# Tuning a minibinder against a Bordetella type III secretion chaperone

The target was a type III secretion system chaperone from Bordetella, possibly a single domain of it: MSTDSVARLRDWGSSLEQALGIPIVIDQNGMLALTTKGGNVFSVAPAPVPMGLIFTGILGMADETVPASTLRALLMVNMATSLSGMASVGVAPVTHEILLKLTWMPNETSWTEPAFTGVLIAFAEHVDALAAAVRDGELEPILALASVADPSVVASATNPTDVA

The starting design was an 80-residue minibinder: SSRFERVLEKAKEVVKEYLGEIDEDIEKYLENAVSYFFSKPIQAIVIILDLDDGSILAITLRKEDDKITMSVNGKEVDLD

Predicted complex (target, then binder):
């Protein structure tokens, strides 16, 4: 049982409430749910490990209104790989929701309230950006993330067949 | 007719009090959040809207046993 993750989420939720001036509620399952500035929903739940949280955001529904090219672009984003938390996009098998999911498992030094707050804000912003791209069909920002990595780290991994 | 519709309509009323009118985008946002609250195994959600003056409107929905409550910026409102 992940009692430390639950206890920390409750403590950090209380601090977030004071900082934002809004009520933050952790339910009896240890879950927190919020809307983003873009009107999207996400949740935070304790992971089944001592120092871990799972962030889950809804980007849309994978129904006939979402083109295959949009889903393909989202899969390409998964291969670009974030440096922190390893967020990924998937489709829920029962509900067919398009989800952004982050399993955040930092080390002891990074298991802190400031780091949690930063991850939460960044996750919410990422949900908004991707959900807007899905809704509006504007995949260029998504494809830019999938195509561009840190030039100093992955420059040699740039697609060599793209231009020539 | 349903608890979903009652909560959604009350949320719309609250937002209209603060914004004057609500557009289709805000209606969809409220519907998304209330739908998430009813369809997921969560007991609470905080719906956050930015107001024009830079302040925040927070609507909190909670499930406790068989009862649903709504709070607006920490003040409970009557759903009935």
């Amino acid at each position: 049982m992940s009692t430390d993750s639950v206890a920390r989420l409750r403590d950090w939720g209380s601090s977030l409430e004071q900082a934002l001036g809004i009520p933050i509620v952790i339910d009896q399952n240890g879950m927190l749910a919020l809307t983003t500035k873009g009107g999207n929903v996400f949740s935070v739940a304790p992971a089944p490990v001592p120092m871990g949280l799972i962030f889950t955001g809804i980007l849309g529904m994978a129904d006939e209104t979402v083109p295959a090219s949009t889903l393909r672009a989202l899969l390409m984003v998964n291969m670009a790989t974030s440096l922190s938390g390893m967020a990924s996009v998937g489709v829920a098998p029962v509900t067919h929701e398009i989800l952004l999911k982050l399993t955040w498992m930092p080390n002891e030094t990074s298991w802190t309230e400031p780091a949690f707050t930063g991850v939460l804000i960044a996750f919410a912003e990422h949900v908004d950006a991707l959900a807007a791209a899905v809704r509006d069909g504007e995949l260029e920002p998504i494809l830019a993330l999938a195509s561009v990595a840190d030039p100093s780290v992955v420059a040699s991994a740039t697609n060599p067949t793209d231009v020539a | 007719s349903s608890r979903f519709e009652r909560v959604l309509e009350k949320a719309k009323e609250v937002v209209k009090e603060y914004l004057g009118e609500i557009d289709e985008d805000i209606e969809k946002y409220l519907e998304n959040a209330v739908s998430y609250f009813f369809s997921k195994p969560i007991q609470a959600i905080v719906i956050i809207l930015d107001l024009d003056d830079g302040s925040i409107l927070a609507i909190t929905l909670r499930k406790e046993d068989d009862k649903i409550t709504m709070s607006v910026n920490g003040k409970e409102v009557d759903l009935d």

The site centred on a target strand, A33 to T35, which paired backbone to backbone with the binder's first strand. Target loop residues I22 and V25 offered hydrophobic surface nearby, while the binder's second helix lay against target G39, V41 and I58. All structures and changes in binding described here were computed from predicted interfaces, and none was measured.

Variant 1. With Y36M and D50Y, predicted affinity came out far behind the starting design. Binder Y36, on the second helix, had packed against target V41 and I58 and hydrogen-bonded to S43, whereas D50 only grazed target K37. Losing the ring and hydroxyl may have mattered, but the variant could not be placed reliably.

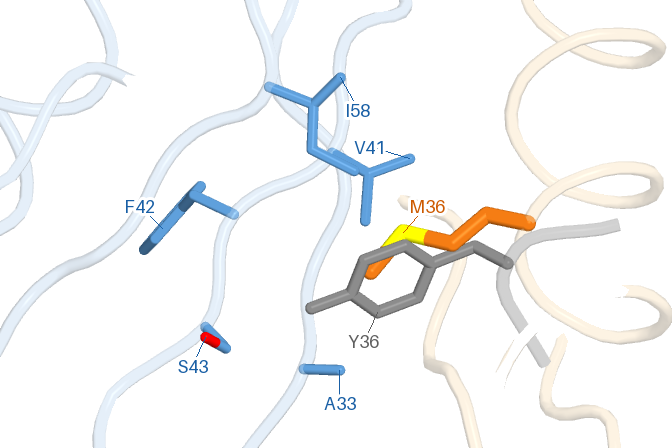
Y36M near target V41, S43 and I58, with the old side chain gray, the new one orange and target residues blue. Dashes in these pictures mark polar contacts in a single prediction; the discussion ignores those that don't recur across predictions.

Variant 2. Y36F and D50L greatly weakened modelled affinity, leaving no dependable binding arrangement. Phenylalanine kept the ring but lacked the hydroxyl that reached target S43. That bond may have been important, although the loss of binder D50 could also explain both results so far.

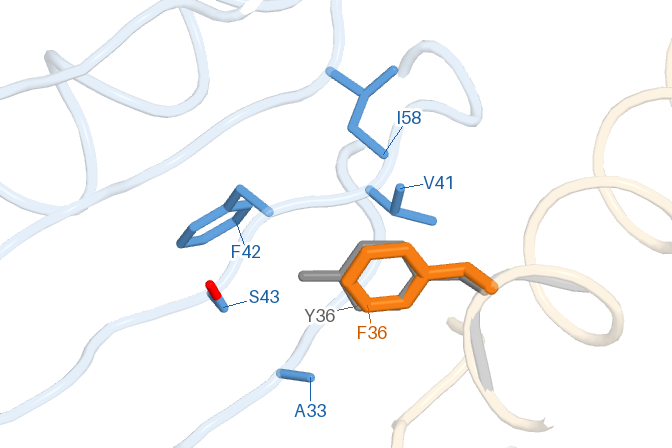
Y36F overlaid on the earlier pose, near target V41, S43 and I58.

Variant 3. With A33E and I42L, predicted engagement faded sharply, and the binder's placement became uncertain. Helix residue A33 had brushed target T35 and V41, and loop residue I42 had rested on target M31. A charged glutamate may have fitted poorly in alanine's small space.

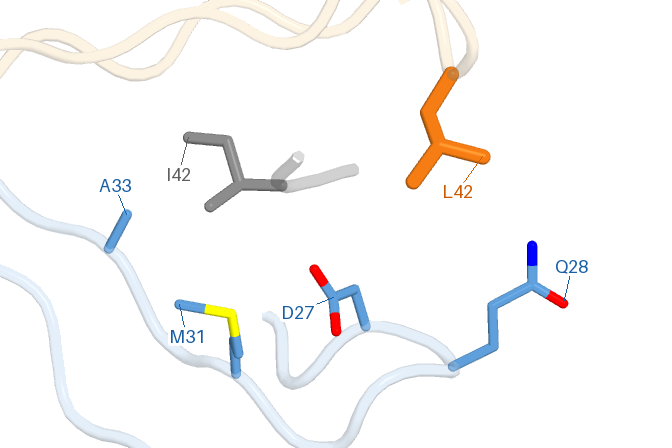
I42L overlaid on the earlier pose, beside target M31.

Variant 4. I42Y and I56L registered a large drop in computed affinity, with no convincing complex. The isoleucines had touched target M31 and I22, respectively. Tyrosine may have been too bulky for the binder's loop, though its effect was not isolated.

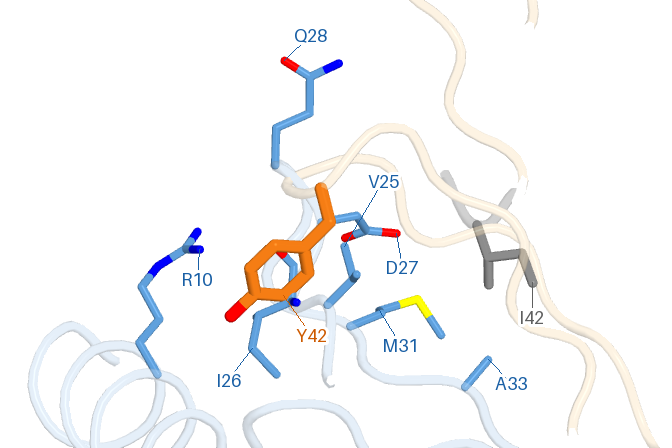
I42Y overlaid on the earlier pose, near target D27, Q28 and M31.

Variant 5. V46N and D50E came out far ahead in predicted affinity, and both entered the current lead. On the first strand, N46 kept valine's backbone bonds to target A33 and T35 and its packing against L34. It added contact with target I24 and V25, plus hydrogen bonds to the backbone of V25 and A33. An amide can both donate and accept such bonds, making this the likelier explanation, since E50 still only grazed target K37.

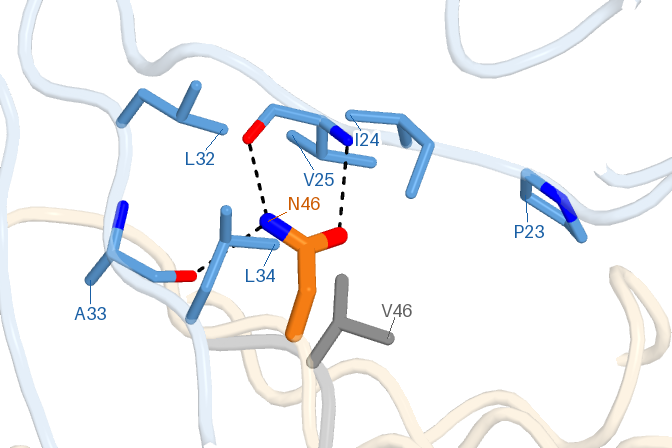
V46N among target I24, V25, A33 and L34.

Variant 6. I45W and R62W severely weakened predicted affinity. On the first strand, I45 had sat against target A33, while R62 on the second had skimmed target V25. No reliable arrangement emerged, perhaps because tryptophan crowded the strand pairing.

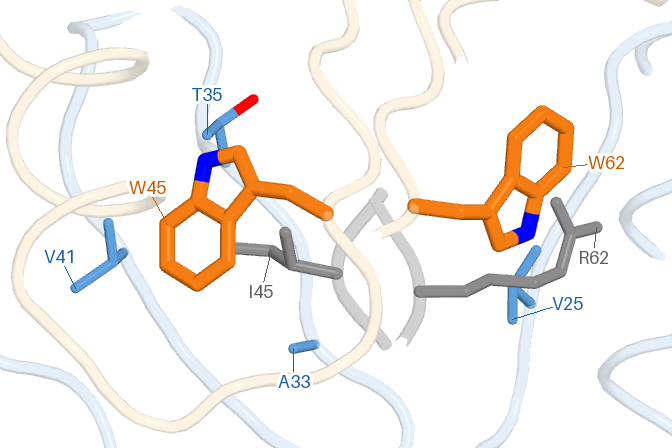
I45W and R62W near target V25, A33, T35 and V41.

Variant 7. With A33L and A44G, modelled engagement fell steeply and the binder had no clear placement. Leucine added bulk near target T35 and V41, while glycine removed the methyl group touching target V25. Crowding or a looser first strand could have been responsible.

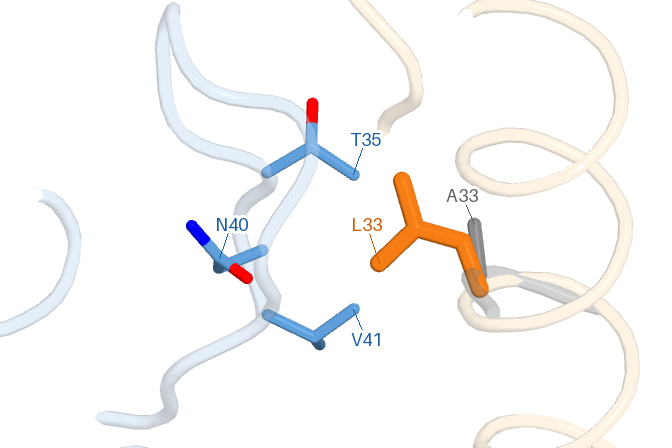
A33L overlaid on the earlier pose, near target T35, N40 and V41.

Variant 8. I56A and R62K left computed affinity about level and were not kept. Even alanine at second-strand position 56 reached target I22. Binder K62 packed against target V25 as A44 lost that contact, possibly an even trade.

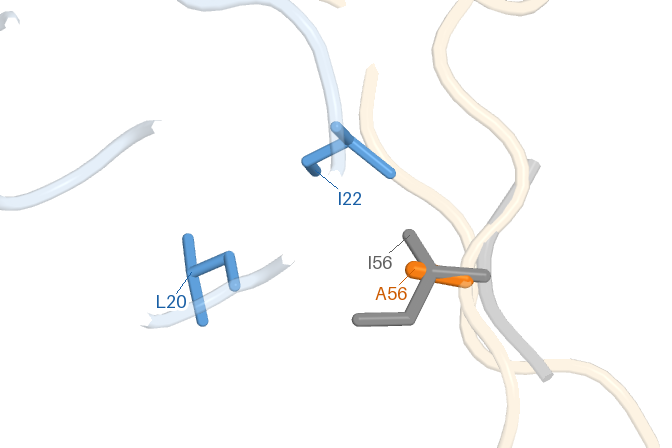
I56A beside target L20 and I22.

Variant 9. A44S and N46L came out far behind the current lead in predicted affinity. S44 still touched target V25, and L46 preserved the strand pairing and contact with target L34. Gone were asparagine's side-chain hydrogen bonds and its packing against target I24 and V25, suggesting that a similarly sized hydrophobe could not substitute for the amide.

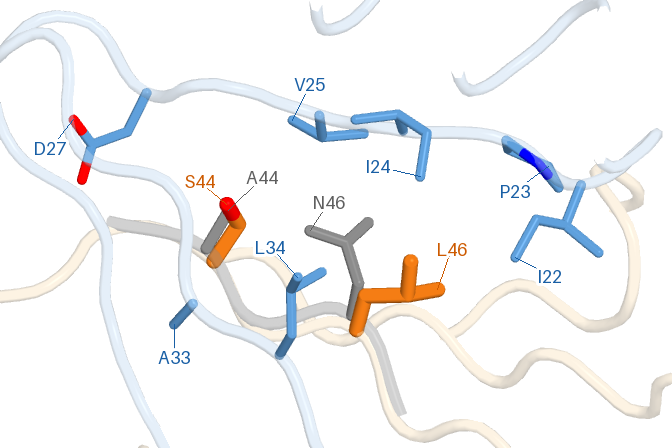
N46L and A44S near target I24, V25, A33 and L34.

Variant 10. I26V and R62E left expected affinity essentially as it was, and the lead stood. Helix position 26 had no lasting target contact with either side chain, and position 62 merely brushed the uncharged target V25, which may explain why reversing its charge mattered little.

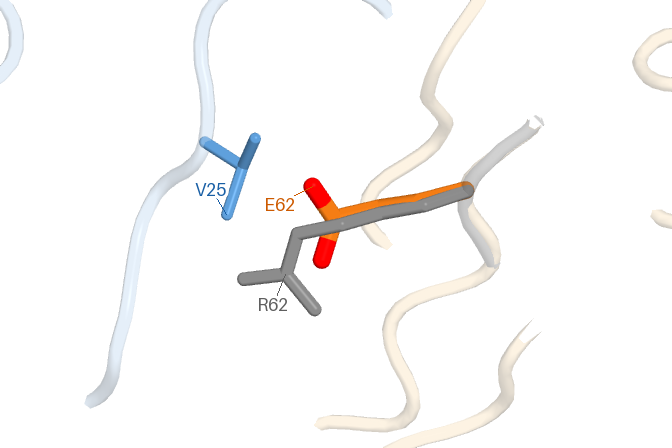
R62E beside target V25.

Variant 11. With I42H and I47N, predicted engagement dropped heavily and no trustworthy complex formed. The isoleucines had rested against target M31 and T35, respectively. More polar side chains may have spoiled that packing, and asparagine is generally less suited to strands than isoleucine.

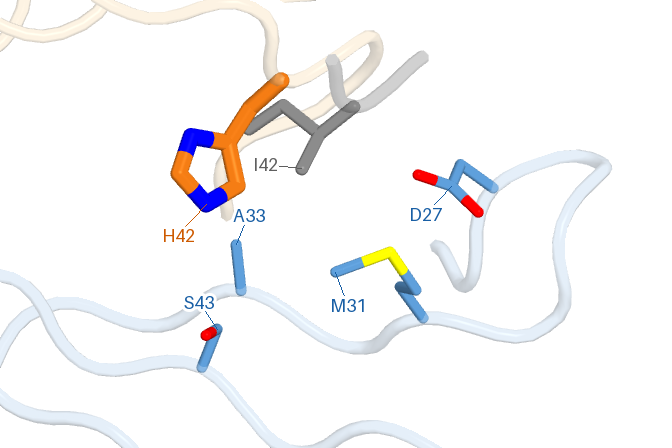
I42H near target D27, M31, A33 and S43.

Variant 12. K28F and I56F registered a rise in computed affinity, and both joined the current lead. Helix residue K28 had lacked a steady partner, but F28 lay against target R135, as aromatic rings often do with arginine. F56 kept target I22 and also reached L20. The added packing apparently outweighed the loss of binder A44's contact with target V25.

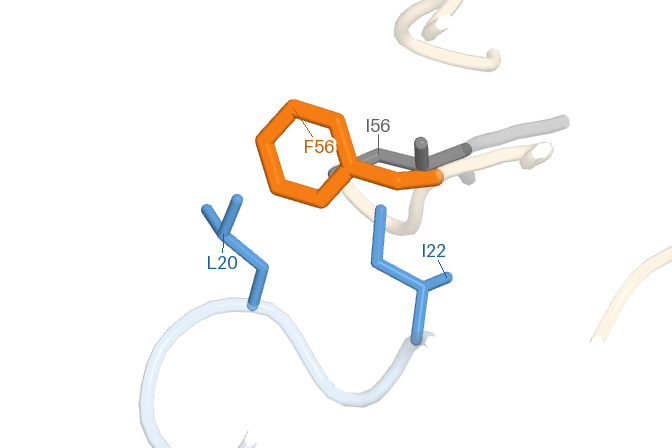
I56F beside target L20 and I22.

Variant 13. I45L and T60V came out about even in predicted affinity and were not retained. L45 touched target L34 as well as A33, V60 kept threonine's contact with target V25, and binder A58 gained target P23. These conservative strand replacements added contacts without evident benefit.

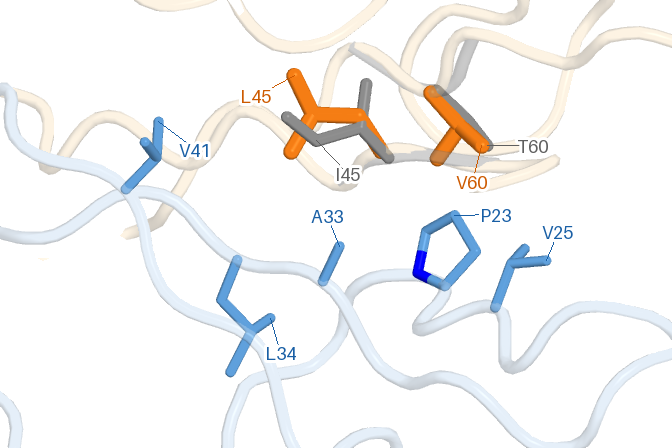
I45L and T60V near target P23, V25, A33 and L34.

Variant 14. Q43N and N46Y greatly weakened modelled affinity, leaving the binding mode unresolved. Loop residue Q43 had met target D27 through packing and a backbone hydrogen bond. Shortening it may have hurt, and tyrosine probably could not reproduce N46's bonds to the backbone of target V25 and A33.

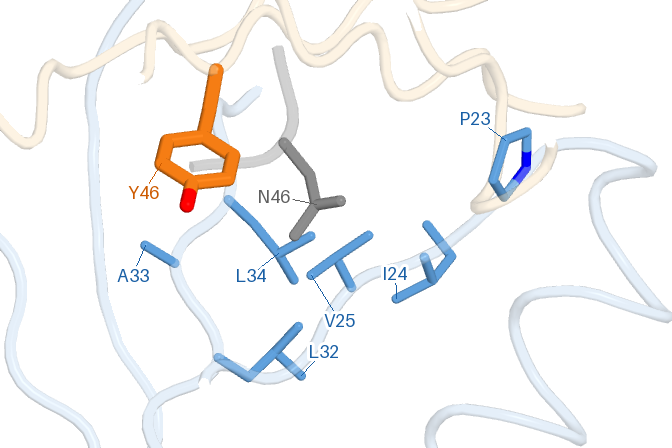
N46Y overlaid on the earlier pose, near target I24, V25, A33 and L34.

Variant 15. With F28R and F56L, predicted engagement held roughly steady, so the lead kept both phenylalanines. L56 still covered target L20 and I22, suggesting that a ring was optional there. R28 traded packing against target R135 for a like charge close to it, and the contacts did not explain why this was tolerated.

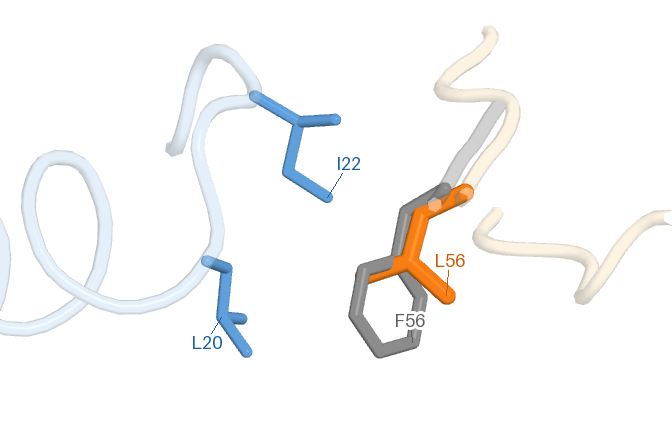
F56L beside target L20 and I22.

Variant 16. I48K and F56Q sent computed affinity far down, with no credible placement. I48 had touched target I22 and made a backbone hydrogen bond to T35, while F56 had covered target L20 and I22. Charged and polar groups probably suited this oily patch poorly.

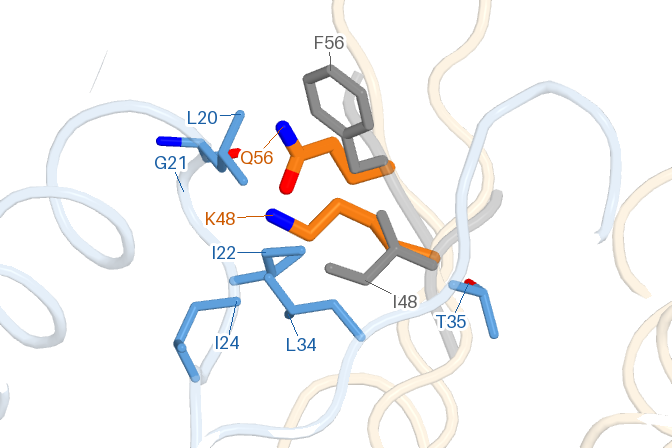
I48K and F56Q overlaid on the earlier pose, near target L20, I22 and T35.

Variant 17. Y29T and R62E came out ahead in predicted affinity, and both were kept. On the helix, T29 retained packing against target T35 and G39 but lost tyrosine's hydrogen bond to T35. E62 only skimmed target V25, where R62 had by now been packing. Meanwhile, binder F28 gained target G39 and binder A44 regained target V25, so the smaller side chains may have let their neighbours settle closer.

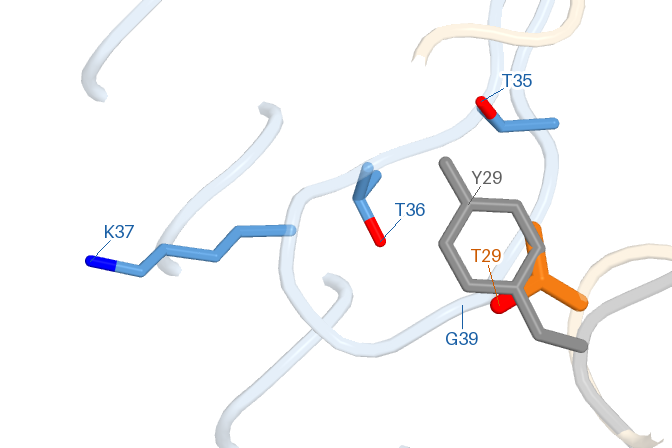
Y29T near target T35, K37 and G39.

The best design was variant 17, with predicted binding far better than at the start. It carried K28F, Y29T, V46N, D50E, I56F and R62E: SSRFERVLEKAKEVVKEYLGEIDEDIEFTLENAVSYFFSKPIQAINIILELDDGSFLAITLEKEDDKITMSVNGKEVDLD

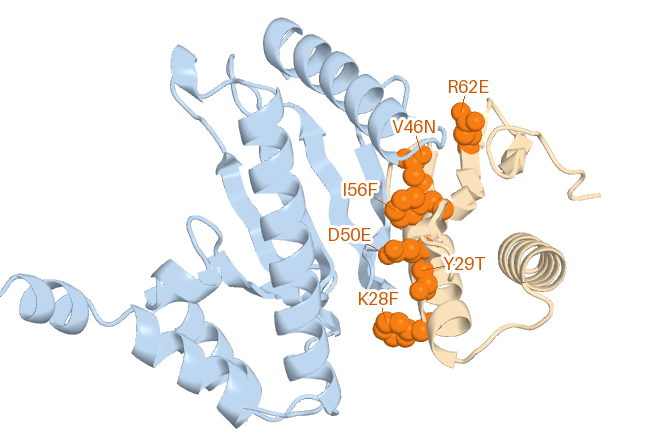
The final complex, with the target pale blue, the binder pale orange and side chains that differ from the start as orange spheres.

For this target, the predictions favored a binder strand paired with target A33 to T35, with asparagine at position 46 bonding to the backbone of target V25 and A33. Around it they favored hydrophobic packing: isoleucine or leucine at binder position 45, isoleucine at 47 and 48, and phenylalanine or leucine at 56 to cover target L20 and I22. On the helix, the preferred design set F28 against target R135, T29 against target T35 and G39, and Y36 against target V41, S43 and I58. In the following loop, K40 formed a salt bridge with target E97, and Q43 met target D27.

The predictions disfavored variants that replaced binder N46, Y36 or I42, enlarged binder A33, put tryptophan at 45, or made 47 or 48 polar. Because every replacement was tested alongside another, these position-by-position preferences remain inferences.